# Nanobody mutations against a Bosea phasin

The target is a phasin protein from Bosea.

Target sequence: MDDTERLKICQQALGMILIEHDKALERLRRETSLYESARFSQSADAAAIATRALFQTSALSAQNALMRMHTARLAVTTAQAIMKADEVEACLLDSGYQCRSRPPARSSL

Starting nanobody, numbered sequentially rather than by an antibody scheme: EVQLVESGGGVVQPGGSLRLSCVASRISFGLAAMAWYRQTPGNQRDWLATILFNGATSYADSVKGRFTVSRDNAKNTVYLQMNSLRPEDTALYYCRDRVRDYWGQGTLVTVSS

Backbone model:
């Protein structure tokens, strides 16, 4: 699998998780509004308990999507770094190590 | 670095339409997931729609059926077509690159008589 194909696969996976995260947050905001409304306007404890359970489930789903989103974003960043490193290596081999894109001996401690 | 510039905002009457544009510059692979948000004063930015580089879309329930997101990859541009506009749609509209997490500066949409 070449670097371009690897990056594309990682970006597609991140895209799917980003949509899942967007939808989870939208659902959570709606259920937060319903929970707060039910808490203040309803006297029945059973309805408030059910609404709280839906809110808590949606909050957990949003957190789960957030964690998977961070993992997928790291995978994209890693694939980009690999692609950049391979580009620099190829340039160095082709040009006898005279590529401008590589920092010349400058080190950051 | 990616720069995002929104345009197309303005003043429109209720029931009207506007098309927003977001032009991305210096993109290598940064258009995999583009999204639109809006913000009213004193509130968090609300997600509206997302479009992936392959054209897949997702919408917030509040705008589904009225707003359409699209992209032109040859122009590095994402669009938001807004129809049946209401005064509640008055906001500052932002585009966002979800892959690199860049935001534009926003374009103002005002819906009033």
């Amino acid at each position: 699998m070449d670097d371009t194909e690897r990056l594309k696969i990682c970006q597609q996976a991140l895209g799917m998780i980003l949509i899942e995260h967007d939808k989870a947050l939208e659902r959570l905001r709606r259920e937060t509004s319903l929970y707060e409304s039910a808490r203040f306007s309803q006297s029945a404890d059973a309805a408030a308990i059910a609404t709280r359970a839906l809110f808590q489930t949606s909050a957990l789903s949003a957190q789960n999507a957030l964690m998977r989103m961070h993992t997928a974003r790291l995978a994209v960043t890693t694939a980009q770094a690999i692609m950049k490193a391979d580009e620099v290596e190829a340039c160095l081999l082709d040009s006898g190590y005279q590529c401008r894109s590589r920092p010349p001996a400058r080190s950051s401690l | 670095e990616v720069q995002l510039v929104e345009s197309g905002g303005g003043v429109v009457q209720p029931g009207g339409s506007l098309r927003l544009s977001c032009v991305a510059s210096r993109i290598s692979f940064g258009l995999a997931a583009m999204a639109w948000y809006r913000q009213t004063p004193g509130n968090q930015r609300d997600w509206l729609a997302t479009i992936l580089f392959n054209g897949a879309t997702s919408y917030a329930d509040s705008v589904k059926g009225r707003f359409t997101v699209s992209r032109d990859n040859a122009k590095n541009t994402v669009y938001l077509q807004m129809n049946s506009l209401r005064p509640e749609d008055t906001a500052l509209y932002y585009c966002r690159d979800r892959v690199r997490d860049y935001w534009g500066q926003g374009t103002l949409v005002t819906v009033s008589s």

All structures and binding effects here are computed, and none is measured.

## CDR3 and the region around target D22

Against the target, the nanobody mutations A32F, S58A and R98A make for a far worse predicted binder than the start. Originally, A32 packs against target Q11 and S58 against target I19. R98, in CDR3, lies against target L18, forms a salt bridge with D22 and makes a backbone hydrogen bond to R73. The candidate has no reliable pose, so its contacts cannot separate the three mutations.

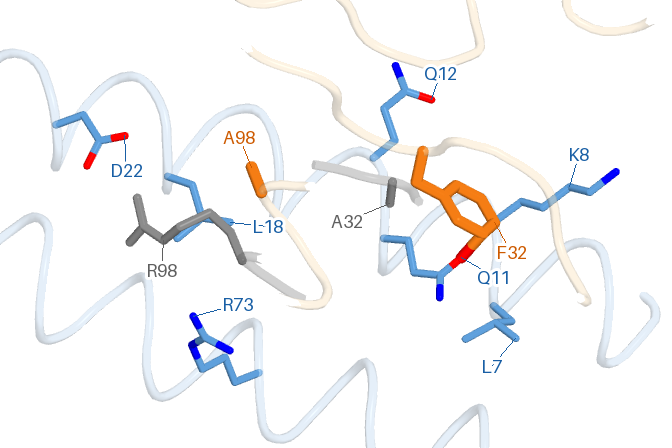
R98A and A32F near target Q11, L18, D22 and R73, with old side chains gray, new ones orange and target residues blue. These views use one predicted model apiece and draw its polar contacts as dashes; the text counts only contacts that most of the models share.

Note on F53Y, S58N and R98L: predicted binding goes down sharply. The original F53, in CDR2, rests on target K8, but again no dependable pose emerges. Leucine at 98 keeps some hydrophobic bulk yet cannot pair with target D22, making the lost charge one suspect.

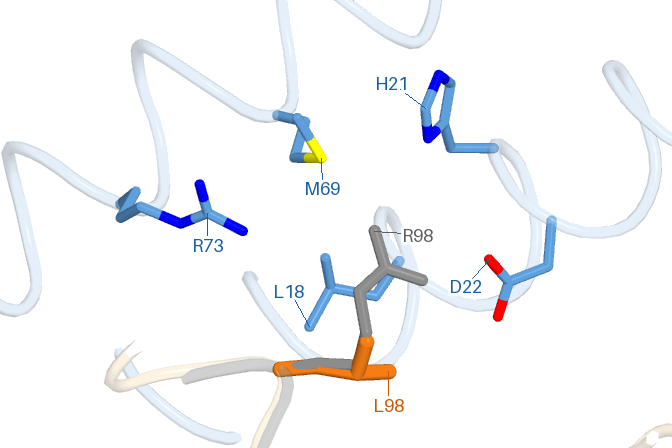
R98L overlaid on the earlier pose, near target L18, D22 and R73.

For the binder in complex with the target, R98Y alone is predicted to reduce affinity greatly. Replacing this arginine is enough to leave the pose unresolved. Tyrosine is large and can hydrogen bond, so the likely need is for a long, positive side chain reaching target D22, despite the like charge of target R73 nearby.

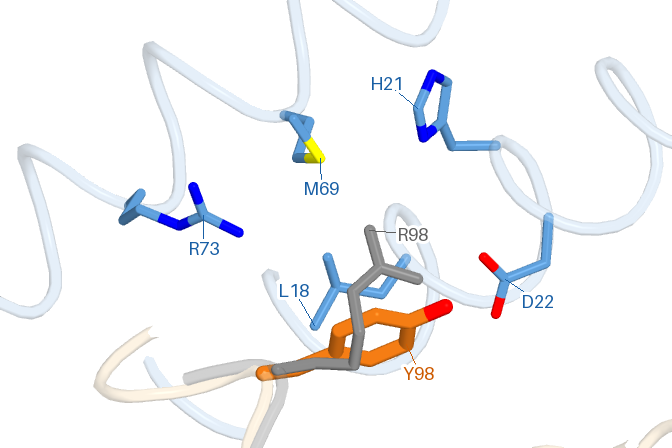
R98Y overlaid on the earlier pose, near target L18, H21 and D22.

Against the target, R100K makes for an essentially unchanged predicted binder. Neither side chain holds a steady contact from this CDR3 position, and the charge is conserved. Framework D61 loses its salt bridge to target R30 at no evident cost. The start remains the running best.

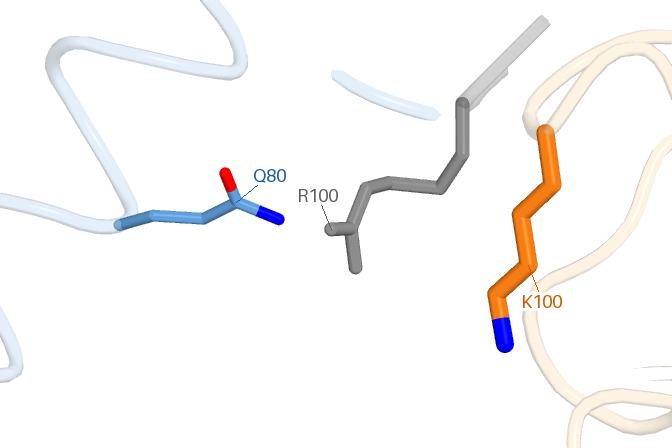
R100K near target Q80.

## CDR2 and the region around target I19

Note on S58G: predicted binding goes up, and this candidate becomes the running best. Serine packs against target I19, whereas glycine only grazes I19 and K23. Binder W47 and T50 also lose their hydrogen bonds to target D22, and W47 leaves target E26. The contacts do not explain the gain, though glycine may relieve crowding or backbone strain.

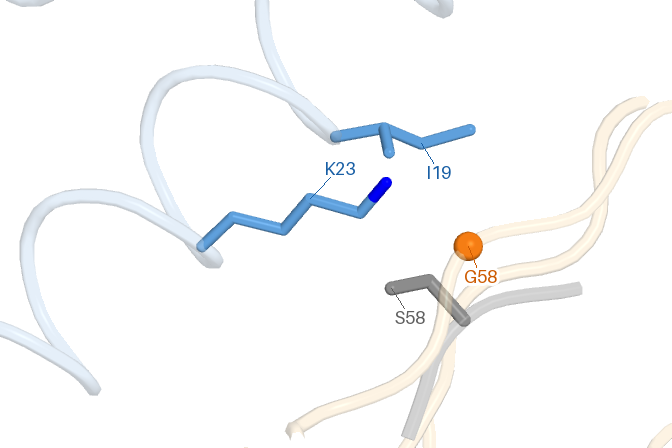
S58G beside target I19 and K23.

For the binder in complex with the target, A33D, T50N and R100D together are predicted to reduce affinity severely. In the running best, T50 packs against target I19, while A33 and R100 have no steady partner. The candidate finds no trustworthy pose. Asparagine may suit the hydrophobic I19 poorly, and the added negative charges may be unwelcome near target D22, but neither idea is tested alone.

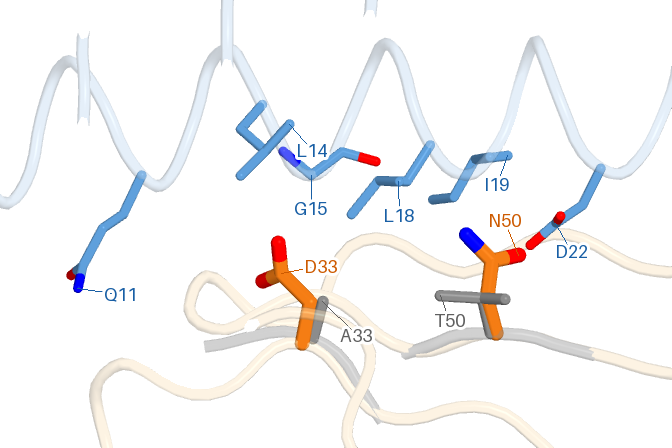
T50N and A33D overlaid on the earlier pose, near target L18, I19 and D22.

Against the target, R26T, N54L and G58P make for a much worse predicted binder, again without a settled pose. Binder R26 has no steady contact to lose, but N54 hydrogen bonds to target Q12, which a leucine side chain cannot do. Proline also restricts the backbone where glycine has just helped. Either could contribute.

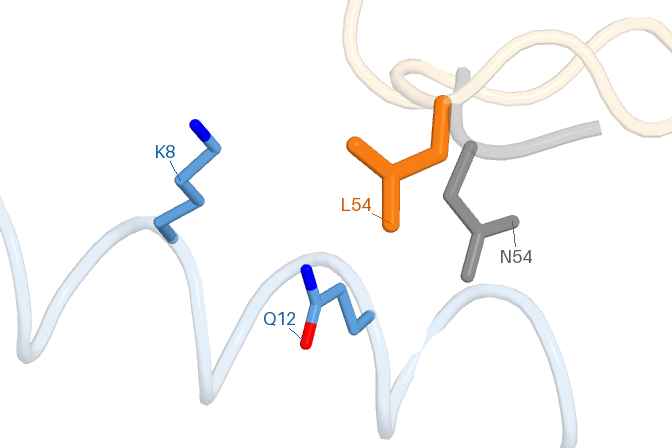
N54L near target K8 and Q12.

## CDR1 and CDR2 around target Q11 and Q12

Note on F29Y, A32L and A56I: predicted binding goes up, and all three join S58G in the running best. In CDR1, Y29 reaches target L109 where phenylalanine has no steady partner, and L32 keeps the contact with target Q11. In CDR2, I56 packs against target Q12 and M16, whereas alanine only brushes M16 and I19.

Binder F53 also gains target Q11 and Q12, and Y37 hydrogen bonds to target D22, while the salt bridge from D61 to target R30 is lost. Larger hydrophobic side chains plausibly cover the helix better, though no single mutation can take the credit.

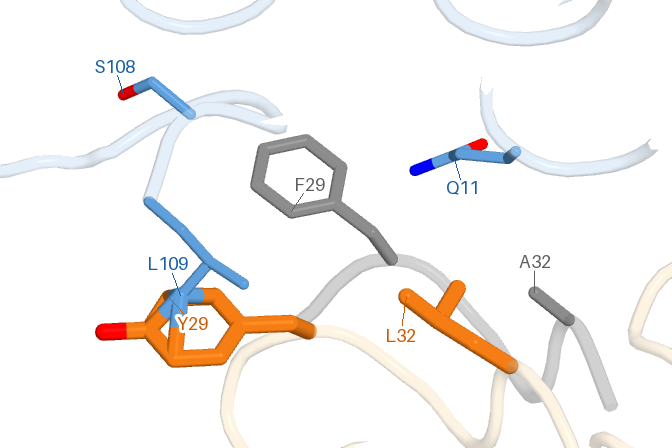
F29Y and A32L with target Q11, S108 and L109.

For the binder in complex with the target, Y29F, F53M and N54H are predicted to reduce affinity. F29 gives up target L109 and only skims R106. M53 keeps none of the ring's steady contacts with target K8, Q11 and Q12, and H54 rests against Q12 without asparagine's hydrogen bond. These losses seem to outweigh a restored hydrogen bond from binder W47 to target D22.

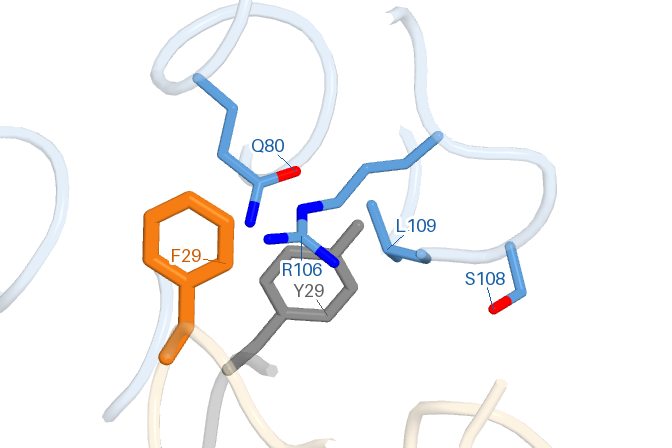
Y29F near target R106, S108 and L109.

Against the target, G30I makes for about the same predicted binder. Neither glycine nor isoleucine engages the target steadily, so the extra bulk seems to have nothing to cover. The running best keeps G30.

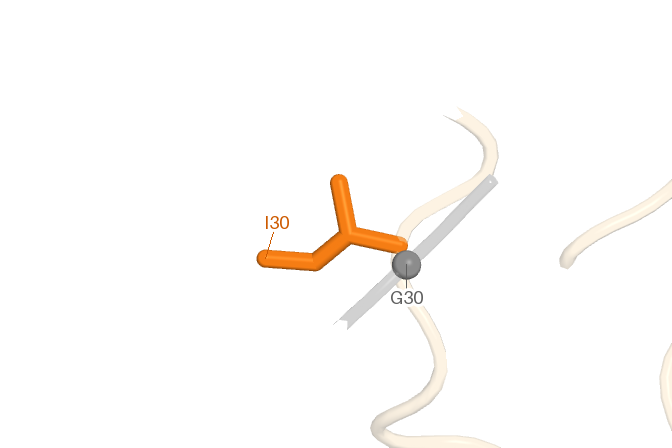
G30I, with no target residue close enough to be drawn.

Note on Y29F, L52T and F53Y: predicted binding goes down steeply. F29 again leaves target L109, and Y53 has no steady contact. T52 still meets target G15 and I19, but is smaller and more polar than leucine and may cover that hydrophobic patch less well. Hydrogen bonding to target D22 shifts from binder Y37 to W47 and T50, and D61 loses its backbone hydrogen bond to target E26.

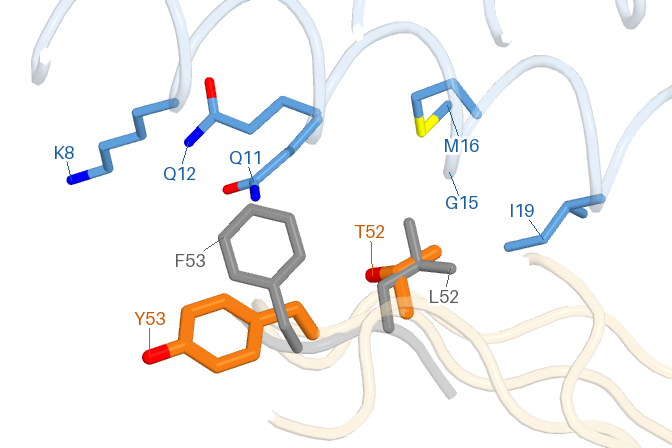
L52T and F53Y along target K8, Q11, Q12, G15 and I19.

For the binder in complex with the target, L31P, F53D and I56V are predicted to be roughly affinity-neutral, and are not kept. Position 31 has no steady contact either way. D53 loses the ring's packing, V56 trades target Q12 and M16 for a glancing contact with I19, and binder N54 and Y37 lose their hydrogen bonds. The contacts do not explain this tolerance, which cautions against calling F53 essential.

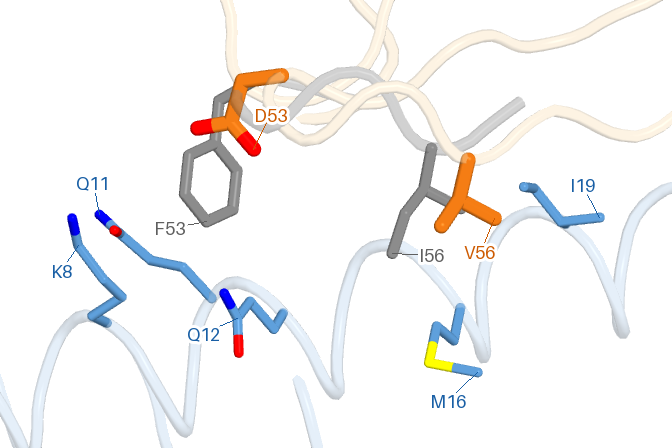
I56V and F53D near target Q11, Q12, M16 and I19.

Against the target, L32K, L52V and F53V make for a far worse predicted binder. K32 leaves target Q11, V53 has no steady partner, and binder N54 and I56 both lose target Q12. V52 still touches target G15 and I19. Since F53's packing has just been lost without a net penalty, the shorter side chain at 52 or the new charge at 32 may matter more.

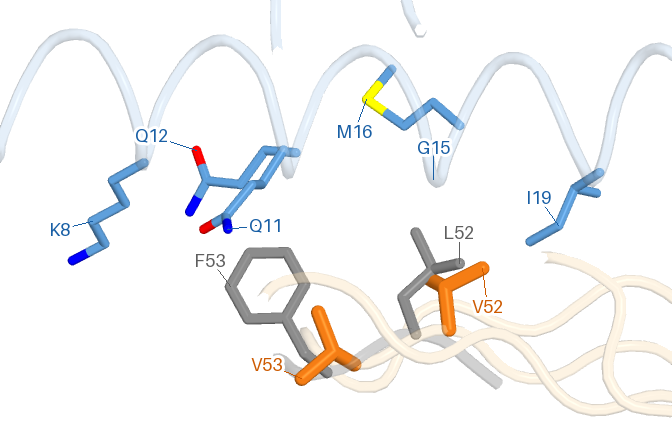
L52V and F53V along target Q11, Q12, G15 and I19.

## The three loops along the target helix

Note on G30I, L52I and R100Y: predicted binding goes up, and all three enter the running best. I30 has no steady contact, and Y100 loses arginine's faint touch on target L109. I52 covers target G15 and I19 as leucine does, keeping the bulk that threonine and valine lack. That makes it a plausible contributor, though it is not isolated.

Binder W47 and T50 take over hydrogen bonding to target D22 from Y37, and I56 leaves target Q12. The same shifts appear in far worse candidates, so they cannot by themselves explain the gain.

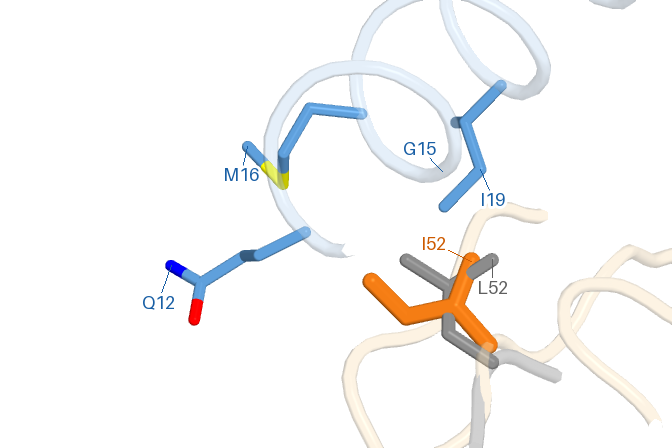
L52I beside target G15, M16 and I19.

For the binder in complex with the target, L32K, N54H and R98I are predicted to reduce affinity drastically, leaving no credible pose. In the running best, L32 packs against target Q11 and L14, N54 hydrogen bonds to target Q12, and R98 adds a hydrogen bond with target H21 to its D22 salt bridge. K32 and H54 have each appeared in candidates that hold a pose, so R98I is the leading suspect.

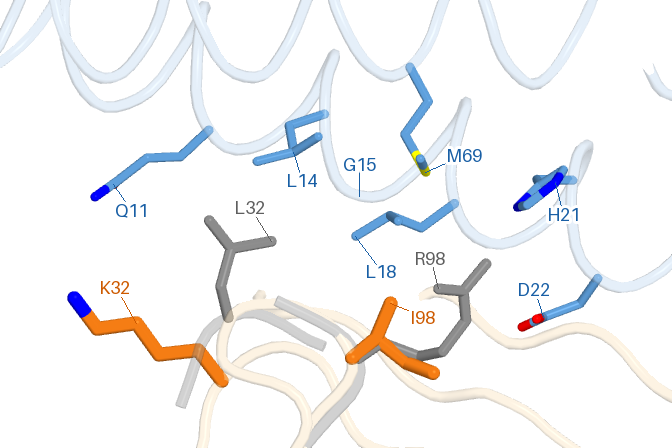
R98I and L32K overlaid on the earlier pose, near target Q11, L14, H21 and D22.

Against the target, Y29F, I30R and F53D make for a worse predicted binder. Position 29 now has no steady contact with either ring, and R30 only grazes target K8, a like charge. D53 gives up target Q11 and Q12, while binder N54 and D61 lose their hydrogen bonds to target Q12 and E26. The cost cannot be assigned to one mutation.

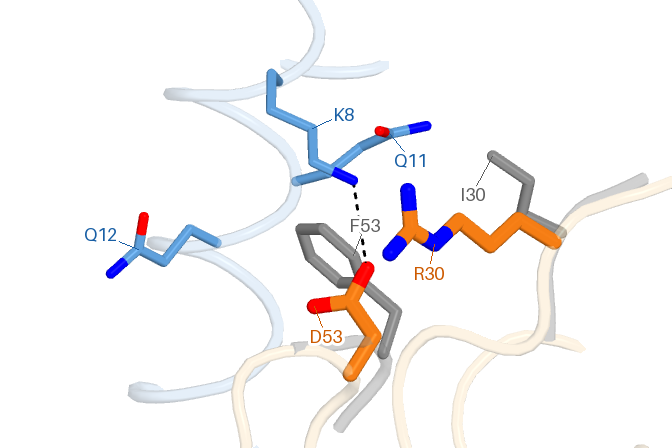
F53D and I30R near target K8, Q11 and Q12.

## What the target wants

The overall best carries F29Y, G30I, A32L, L52I, A56I, S58G and R100Y. It is predicted to bind far better than the start, with moderate confidence in its interface.

Final sequence: EVQLVESGGGVVQPGGSLRLSCVASRISYILLAMAWYRQTPGNQRDWLATIIFNGITGYADSVKGRFTVSRDNAKNTVYLQMNSLRPEDTALYYCRDRVYDYWGQGTLVTVSS

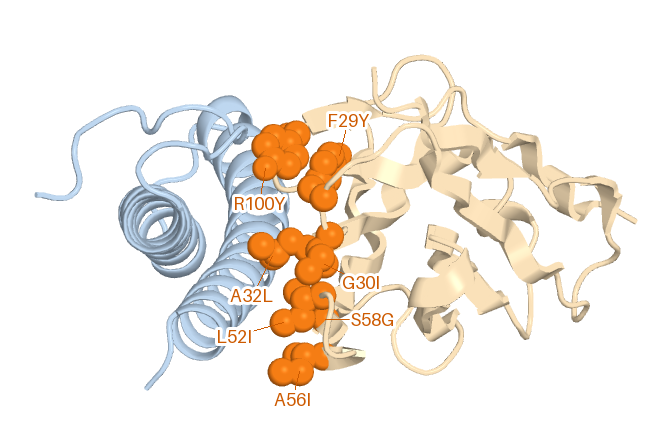
The whole final complex, with the target pale blue, the binder pale orange and side chains that differ from the start as orange spheres.

The predictions most clearly favor arginine at binder position 98, pairing with target D22 beside L18 and H21. Along the same helix, they favor sizeable hydrophobic side chains: L32 on target Q11 and L14, isoleucine or leucine at 52 on target G15 and I19, and I56 on target M16. Binder F53 and N54 supply packing and a hydrogen bond around target Q12, though one candidate does without both. These preferences come from combined mutations, whereas glycine at 58 is favored on its own.

The remaining contacts come from binder T50 on target I19 and D22, W47 on target D22, K23 and E26, D46 pairing with target R29, and backbone hydrogen bonds from D61 to target E26 and V99 to target R73. Binder positions 30 and 100 tolerate the single changes tried.

Above all, the predictions argue against replacing R98. More tentatively, they disfavor shrinking position 52, putting lysine at 32, replacing N54 or reverting Y29 to phenylalanine.